Changing a nanobody against dihydroneopterin aldolase

The target is dihydroneopterin aldolase from Hyphomicrobiales.

Target sequence: MNVTRTVIVRNLSIPISIGVHEHEKHGPQRLLVSVEAEIEPAGRADDRLDTTLDYDLICDFIRAQARQPHVELQETVARRVLDFTLGLPGVVKVMVETRKPDVFDDCDYVGSRLSAKVTK

Starting nanobody, numbered sequentially along the chain: EVQLVESGGGLVQPGGSLRLSCVGSGRTDNILFSGWYRQAPGQEPEFLARINNFDYIIYADSVKGRFTISRDLAKSTVYLQMDYLKPEDTAVYYCNAVSSEELEFAWGQGTQVTVSS

A model of the two together, with the target as the first chain:
């Protein structure tokens, strides 16, 4: 059986200094970060961390973005997370989505999504 | 495109050390990650180590504590320091890299490492 595996981080919230507008430069705002990382079929999996992608690595990297200097665009954060995740062993496809949920009263969020696949 | 050339292989006694180099040329500005693999005759390639452009490093359990990956961005070079070498480390060693522009593995030609009395 050839089963595709995807490791998911959904809406991890970080306080981050982000945005192009002056009012956004006076303090952090919430950014929700989601990652889907598809790993190559490894034959069999068992109940061991070394047989799958460790999502703690992804979450720790996302949390580290909260300590970075101000960025203007969500795409900048999404690209950093994408590039980091693509470099993890076994990863073949990554989707990263960021959401600013606090920008407008009349929509749930404004966001950015990046996807990439590494070919052999 | 990125072109990679390994060097530093050779014959070494058990317990010895070697340092492999992987020099990149061409479009090396946007390398996402680089790594080392090895392949002994008749076997599948084995992952050894990887370093990404955030200096996050991962080692295979089989070499953890004995091998060290590093890079010098100014020289477009990735290194593999191999210590406490064993006969089981005998293989052809390959470096690889993925660039953000191509999202495809580039491979070097390989360098032979032989650990023998």
């Amino acid at each position: 059986m050839n089963v595709t595996r995807t490791v998911i981080v959904r809406n991890l919230s970080i306080p981050i200094s982000i945005g192009v507008h002056e009012h956004e430069k006076h303090g952090p705002q919430r950014l929700l970060v989601s990652v889907e990382a598809e790993i190559e079929p490894a034959g069999r999996a068992d109940d061991r961390l070394d047989t799958t992608l460790d999502y703690d690595l992804i979450c720790d990297f996302i949390r580290a973005q909260a300590r970075q200097p101000h960025v203007e665009l969500q795409e900048t954060v999404a690209r950093r997370v994408l590039d980091f995740t693509l470099g993890l062993p076994g990863v073949v496809k990554v989707m990263v989505e960021t959401r600013k949920p606090d920008v407008f009263d009349d929509c749930d969020y404004v966001g950015s999504r990046l996807s990439a696949k590494v070919t052999k | 495109e990125v072109q990679l050339v390994e060097s530093g292989g050779g014959l070494v006694q058990p317990g010895g050390s070697l340092r492999l180099s992987c020099v990149g040329s061409g479009r090396t500005d946007n390398i996402l990650f680089s790594g080392w693999y090895r392949q002994a005759p008749g076997q599948e390639p084995e992952f050894l180590a990887r370093i990404n452009n955030f200096d996050y490093i991962i080692y295979a359990d089989s070499v953890k504590g004995r091998f060290t990956i590093s890079r010098d961005l100014a020289k477009s070079t990735v290194y593999l320091q191999m210590d406490y070498l064993k006969p089981e480390d005998t293989a052809v060693y390959y470096c690889n890299a993925v660039s953000s522009e191509e999202l495809e593995f580039a491979w070097g030609q390989g360098t032979q490492v032989t650990v023998s009395s």

All structures and effects on binding here are a model's predictions, not measurements.

The first trial is L103Y, in the binder's CDR3, where Leu103 makes a backbone-to-backbone hydrogen bond with target Thr119. If this change is made, binding is likely to be poorer. Tyr103 keeps that bond, hydrogen-bonds to target Arg79 and Asp83, and rests against Leu86 and Ala116, but binder Phe54 loses touch with Asp83. The new contacts may come at the expense of the existing fit. The starting sequence remains the working design.

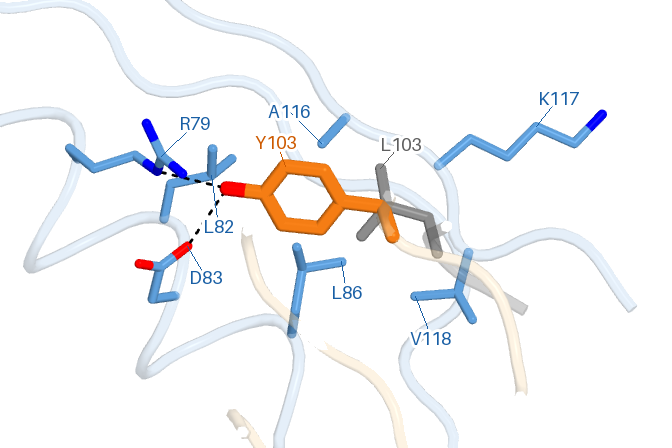
L103Y near target Arg79, Asp83, Leu86 and Ala116, with the old side chain gray, the new one orange and target residues blue. These views use one predicted model apiece and draw its polar contacts as dashes; only those that persist from model to model count as bonds in the text.

Next is E102D, which shortens a CDR3 glutamate that has no steady contact with the target. Swapping it in is expected to leave the nanobody about as good a binder. Asp102 also stays clear of the target and keeps the negative charge, so the interface probably sees little difference. The change is set aside.

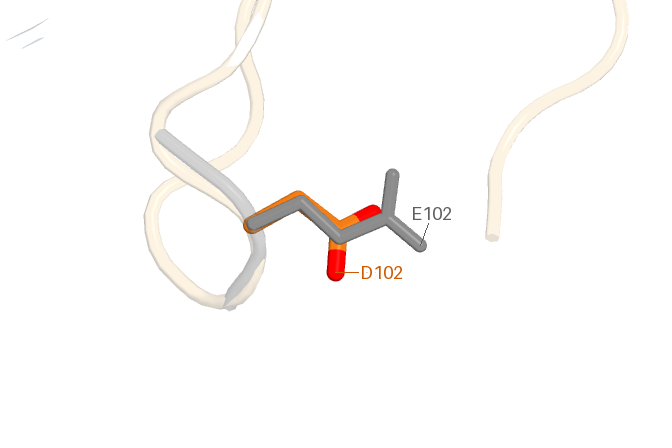
E102D, with no target residue close enough to draw.

L103V and E104S are tried together in CDR3. Leu103 bonds through its backbone to target Thr119, while Glu104 only grazes Thr119 and Lys120. Bearing both changes, the binder is predicted to bind far less strongly. The model cannot place it reliably on the target. Valine's branching near the backbone may disturb the loop, or the lost charge near Lys120 may matter, but the two effects cannot be separated.

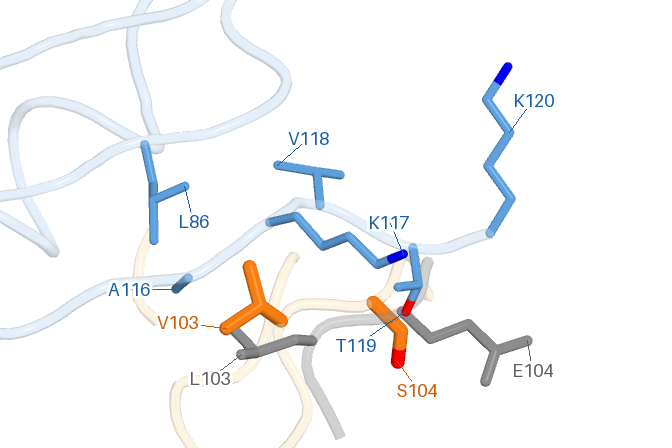
L103V and E104S beside target Leu86 and the stretch from Ala116 to Lys120.

Y56W enlarges a CDR2 tyrosine that lies against target Leu57 and Phe84. The variant is predicted to bind much worse. No dependable binding arrangement emerges. Tryptophan is aromatic too, but its double ring may be too broad for the space beside these hydrophobic residues.

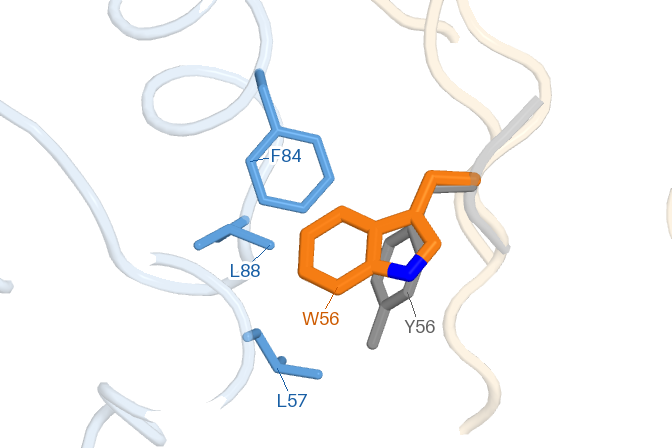
Y56W, overlaid on the working design's pose, near target Leu57, Phe84 and Leu88.

L32G removes the side chain of a CDR1 leucine that rests on target Asp83. When introduced into this binder, it severely impairs predicted binding. The binder's position on the target becomes uncertain. Glycine offers nothing to pack against the target's helix and may also loosen the loop.

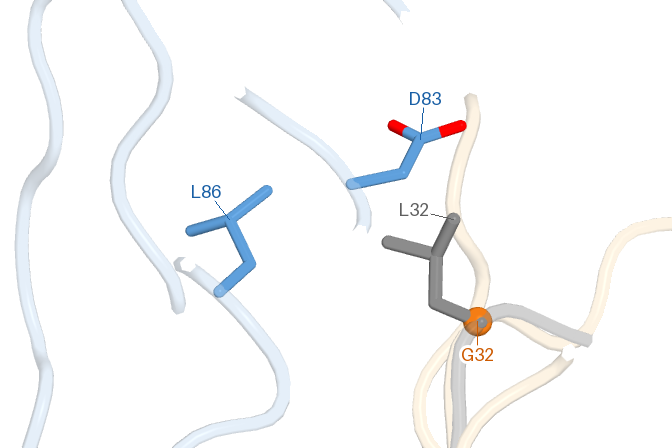
L32G, overlaid on the working design's pose, near target Asp83 and Leu86.

I57L alters a CDR2 isoleucine with no lasting target contact. Computationally, the binder carrying it compares favorably with the working design. Binder Leu57 makes no steady contact either, so the contacts do not explain the gain. One possibility is that moving the side chain's branch point helps position its neighbors, Tyr56 and Ile58, which do touch the target. I57L joins the working design.

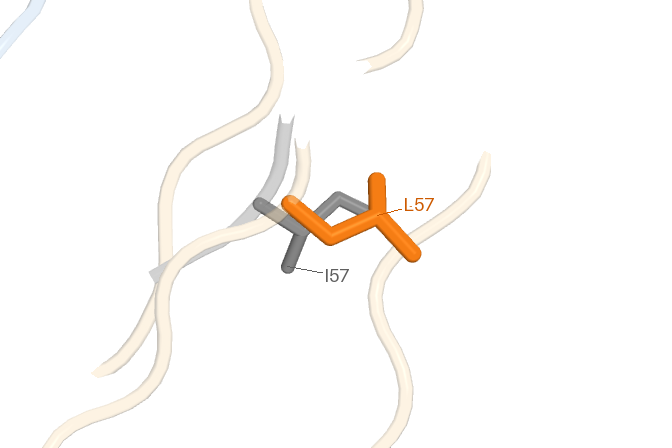
I57L, with no target residue near enough to be shown.

L32Q puts a polar amide in place of the CDR1 leucine that touches target Asp83. If it is made, binding is likely to be far poorer. The model finds no convincing placement. Glutamine could in principle hydrogen-bond to an aspartate, but this position seems to favor leucine's compact, nonpolar shape even beside a charged residue.

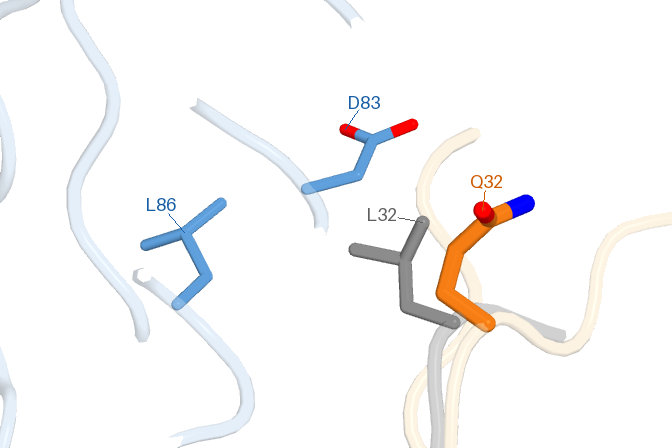
L32Q, superimposed on the working design's pose, beside target Asp83 and Leu86.

The next trial pairs F33P in CDR1 with N52S in CDR2. Binder Phe33 covers target Leu86 and Gly87, and Asn52 just brushes Phe84. Swapping in the pair is expected to leave a much weaker binder. It has no well-defined position on the target. Proline removes a flat packing surface and constrains the backbone, which makes it a plausible cause, though N52S may contribute.

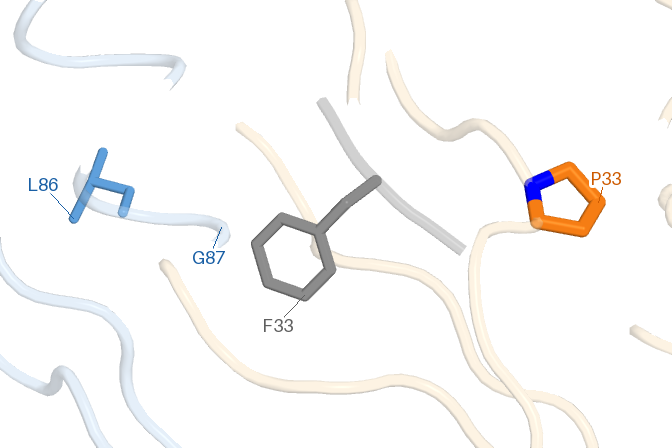
F33P, superimposed on the working design's pose, beside target Leu86 and Gly87.

F54L in CDR2 is combined with L103S in CDR3. Binder Phe54 nestles among target Phe61, Arg80, Asp83 and Phe84, while Leu103 has its backbone bond to Thr119. Bearing these changes, the binder is predicted to bind far less strongly. The modelled complex is too uncertain to read contacts from. Both side chains shrink, so lost packing is a reasonable guess, but neither change can be singled out.

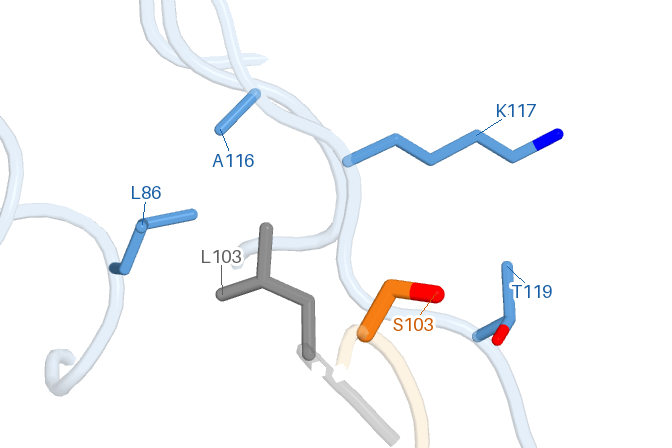
L103S, overlaid on the working design's pose, near target Leu86, Ala116, Lys117 and Thr119.

F54M alters that same CDR2 phenylalanine alone, at its seat among target Phe61, Arg80, Asp83 and Phe84. This variant is predicted to bind much worse. Again no reliable arrangement is found. Methionine is hydrophobic and similar in size, but flexible and without a ring. Taken with the leucine variant, this suggests that the site favors a rigid aromatic face against the target's own phenylalanines.

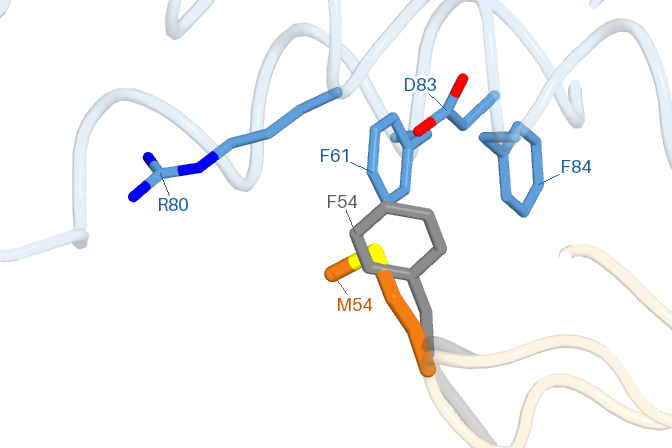
F54M, laid onto the working design's pose, among target Phe61, Arg80, Asp83 and Phe84.

N53K replaces a CDR2 asparagine that has no steady hold on the target. When introduced, it improves predicted binding. Lys53 lies against target Asp83 and forms a salt bridge with it. Lysine's length and positive charge probably let it reach a carboxylate that the short, neutral asparagine leaves unused. The working design now carries I57L and N53K.

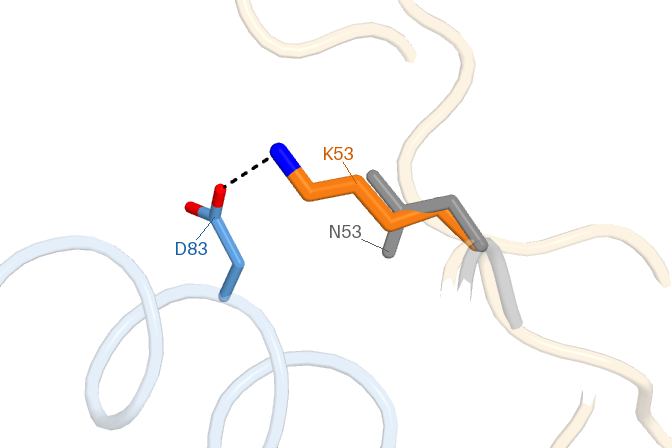
N53K beside target Asp83.

L32Y places an aromatic ring in CDR1, where leucine leans on target Asp83. Computationally, this binder compares very unfavorably with the working design. Its placement on the target is unresolved. Tyrosine may be too bulky here. Since smaller, more polar and larger replacements all fare badly, the position appears to need something close to leucine in both size and character.

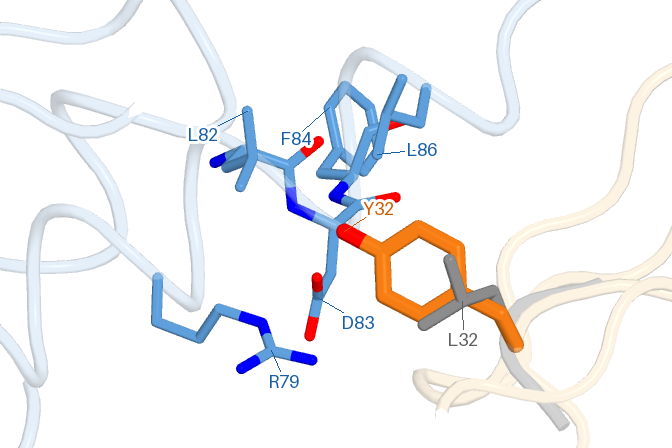
L32Y, laid onto the working design's pose, near target Arg79, Leu82, Asp83, Phe84 and Leu86.

F33Y adds a hydroxyl to the CDR1 ring that sits over target Leu86 and Gly87. If it is made, binding is likely to be poorer. Tyr33 keeps those contacts, and binder Leu103 gains one with target Val118. However, the binder's framework Phe47 leaves target Pro89, its Ile58 leaves Leu88, and its Phe105 loses a backbone hydrogen bond to Thr119. Making room for the hydroxyl may shift the binder enough to loosen both sides of the interface.

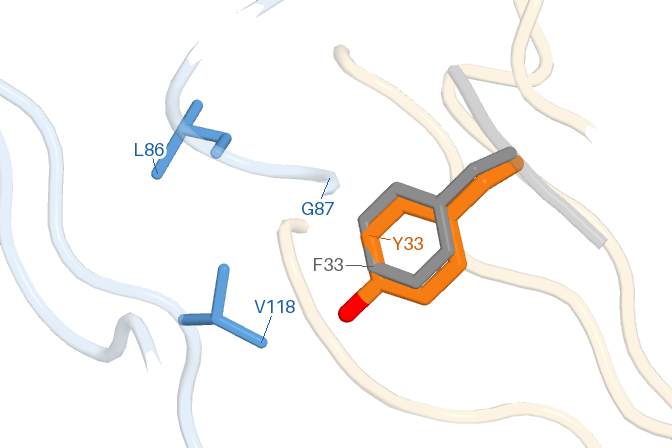
F33Y near target Leu86, Gly87 and Val118.

R50Y and I58V come together in CDR2. Binder Arg50 hydrogen-bonds to the backbone of target Gly87, and Ile58 rests on Leu88 and Pro89. Swapping in both is expected to leave a much weaker binder. Tyr50 bonds to the Gly87 and Leu88 backbone and packs against Leu88 and Pro89, while Val58 keeps only Pro89. Elsewhere, binder Leu32 and Tyr56 gain contact with target Leu86 and Leu57 respectively, but Lys53 no longer packs against Asp83, nor Phe54 against Arg80. The lost charge, the smaller side chain at 58 or the shifted fit could each be responsible.

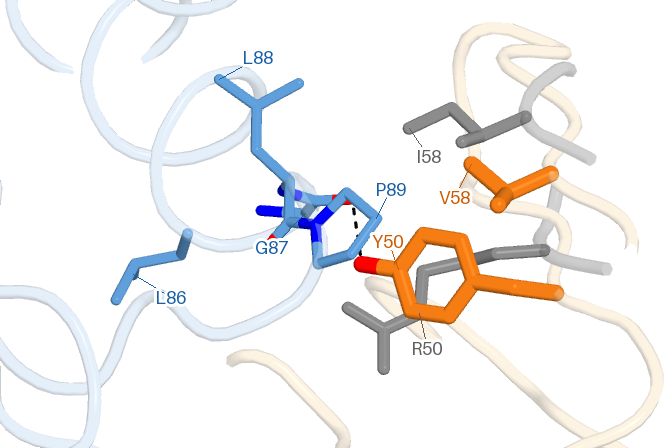
R50Y and I58V beside target Leu86, Gly87, Leu88 and Pro89.

R50D reverses the charge of the CDR2 arginine that bonds to the backbone of target Gly87. Bearing it, the binder is predicted to bind far less strongly. The model settles on no clear arrangement. Gly87 ends a helix, where exposed carbonyl oxygens generally welcome a positive hydrogen-bond donor. Aspartate is short, negative and unable to donate, so it is probably a poor match.

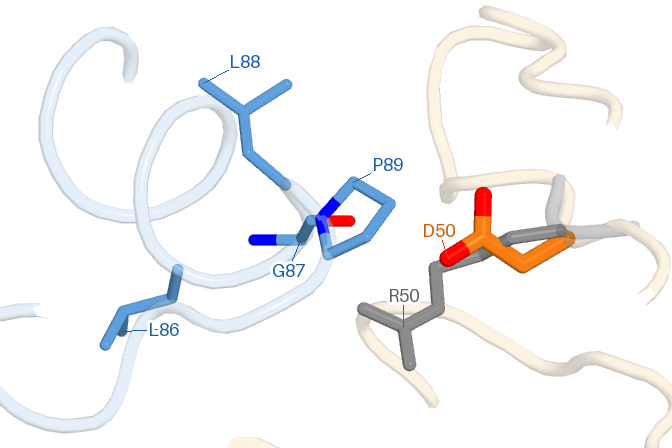
R50D, laid onto the working design's pose, near target Leu86, Gly87, Leu88 and Pro89.

I58F in CDR2 is paired with E102D in CDR3. Binder Ile58 touches target Leu88 and Pro89, whereas Glu102 has no steady contact. The variant is predicted to bind better. Phe58 keeps the same partners, and Asp102 stays away from the target. Because E102D alone made little difference in an earlier background, I58F is the likelier source of the gain, perhaps because a broad ring covers leucine and proline more fully. Both changes enter the working design.

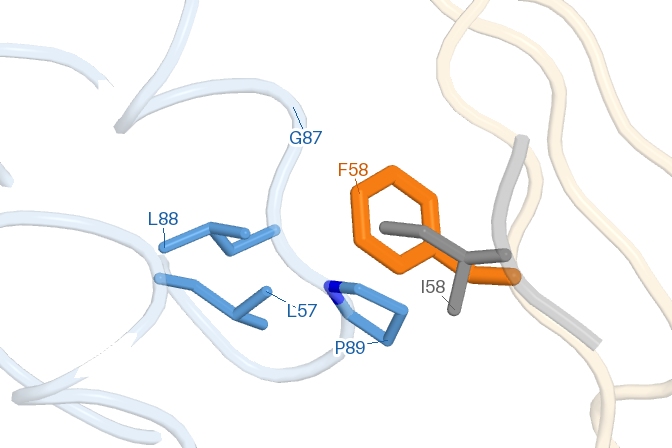
I58F near target Leu57, Gly87, Leu88 and Pro89.

The best design overall carries N53K, I57L, I58F and E102D. It is predicted to bind far better than the starting nanobody, and its interface is modelled with confidence.

Final sequence: EVQLVESGGGLVQPGGSLRLSCVGSGRTDNILFSGWYRQAPGQEPEFLARINKFDYLFYADSVKGRFTISRDLAKSTVYLQMDYLKPEDTAVYYCNAVSSEDLEFAWGQGTQVTVSS

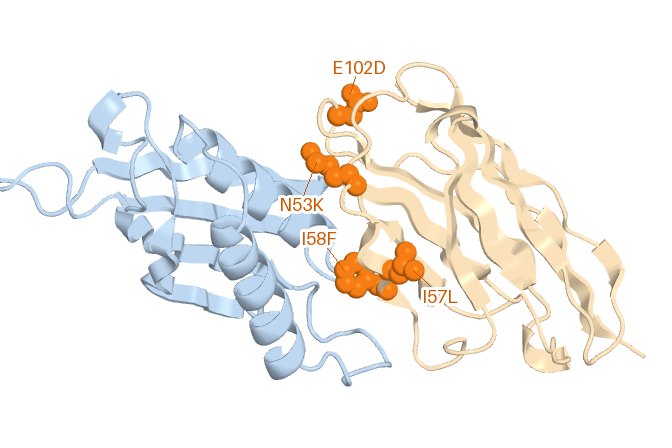
The whole final complex, with the target pale blue, the binder pale orange and the side chains that differ from the start as orange spheres.

Against this target, the predictions favor a binder that keeps its close packing on the helical surface. Binder Phe54 and Tyr56 supply aromatic rings against target Phe61 and Phe84, Leu32 supplies a medium-sized nonpolar side chain beside Asp83, and Phe33 covers Leu86 and Gly87. Positive side chains suit two spots: Lys53 pairs with target Asp83, and Arg50 bonds to the backbone of Gly87 and Leu88. The target's Leu88–Pro89 loop appears to welcome broad hydrophobic cover, provided by binder Phe58 with framework Phe47 on Pro89. In CDR3, Leu103 and Phe105 pair with the backbone of target Thr119, while Val98 and Phe105 pack against Val118.

The predictions disfavor glycine, glutamine or tyrosine at binder position 32, an added hydroxyl at 33, a negative charge at 50, loss of the ring at 54, tryptophan at 56 and tyrosine at 103. New contacts that come at the cost of existing ones tend to fare poorly. The gains come instead with changes that preserve the main contacts, including a complementary charge at a position that previously has none with the target.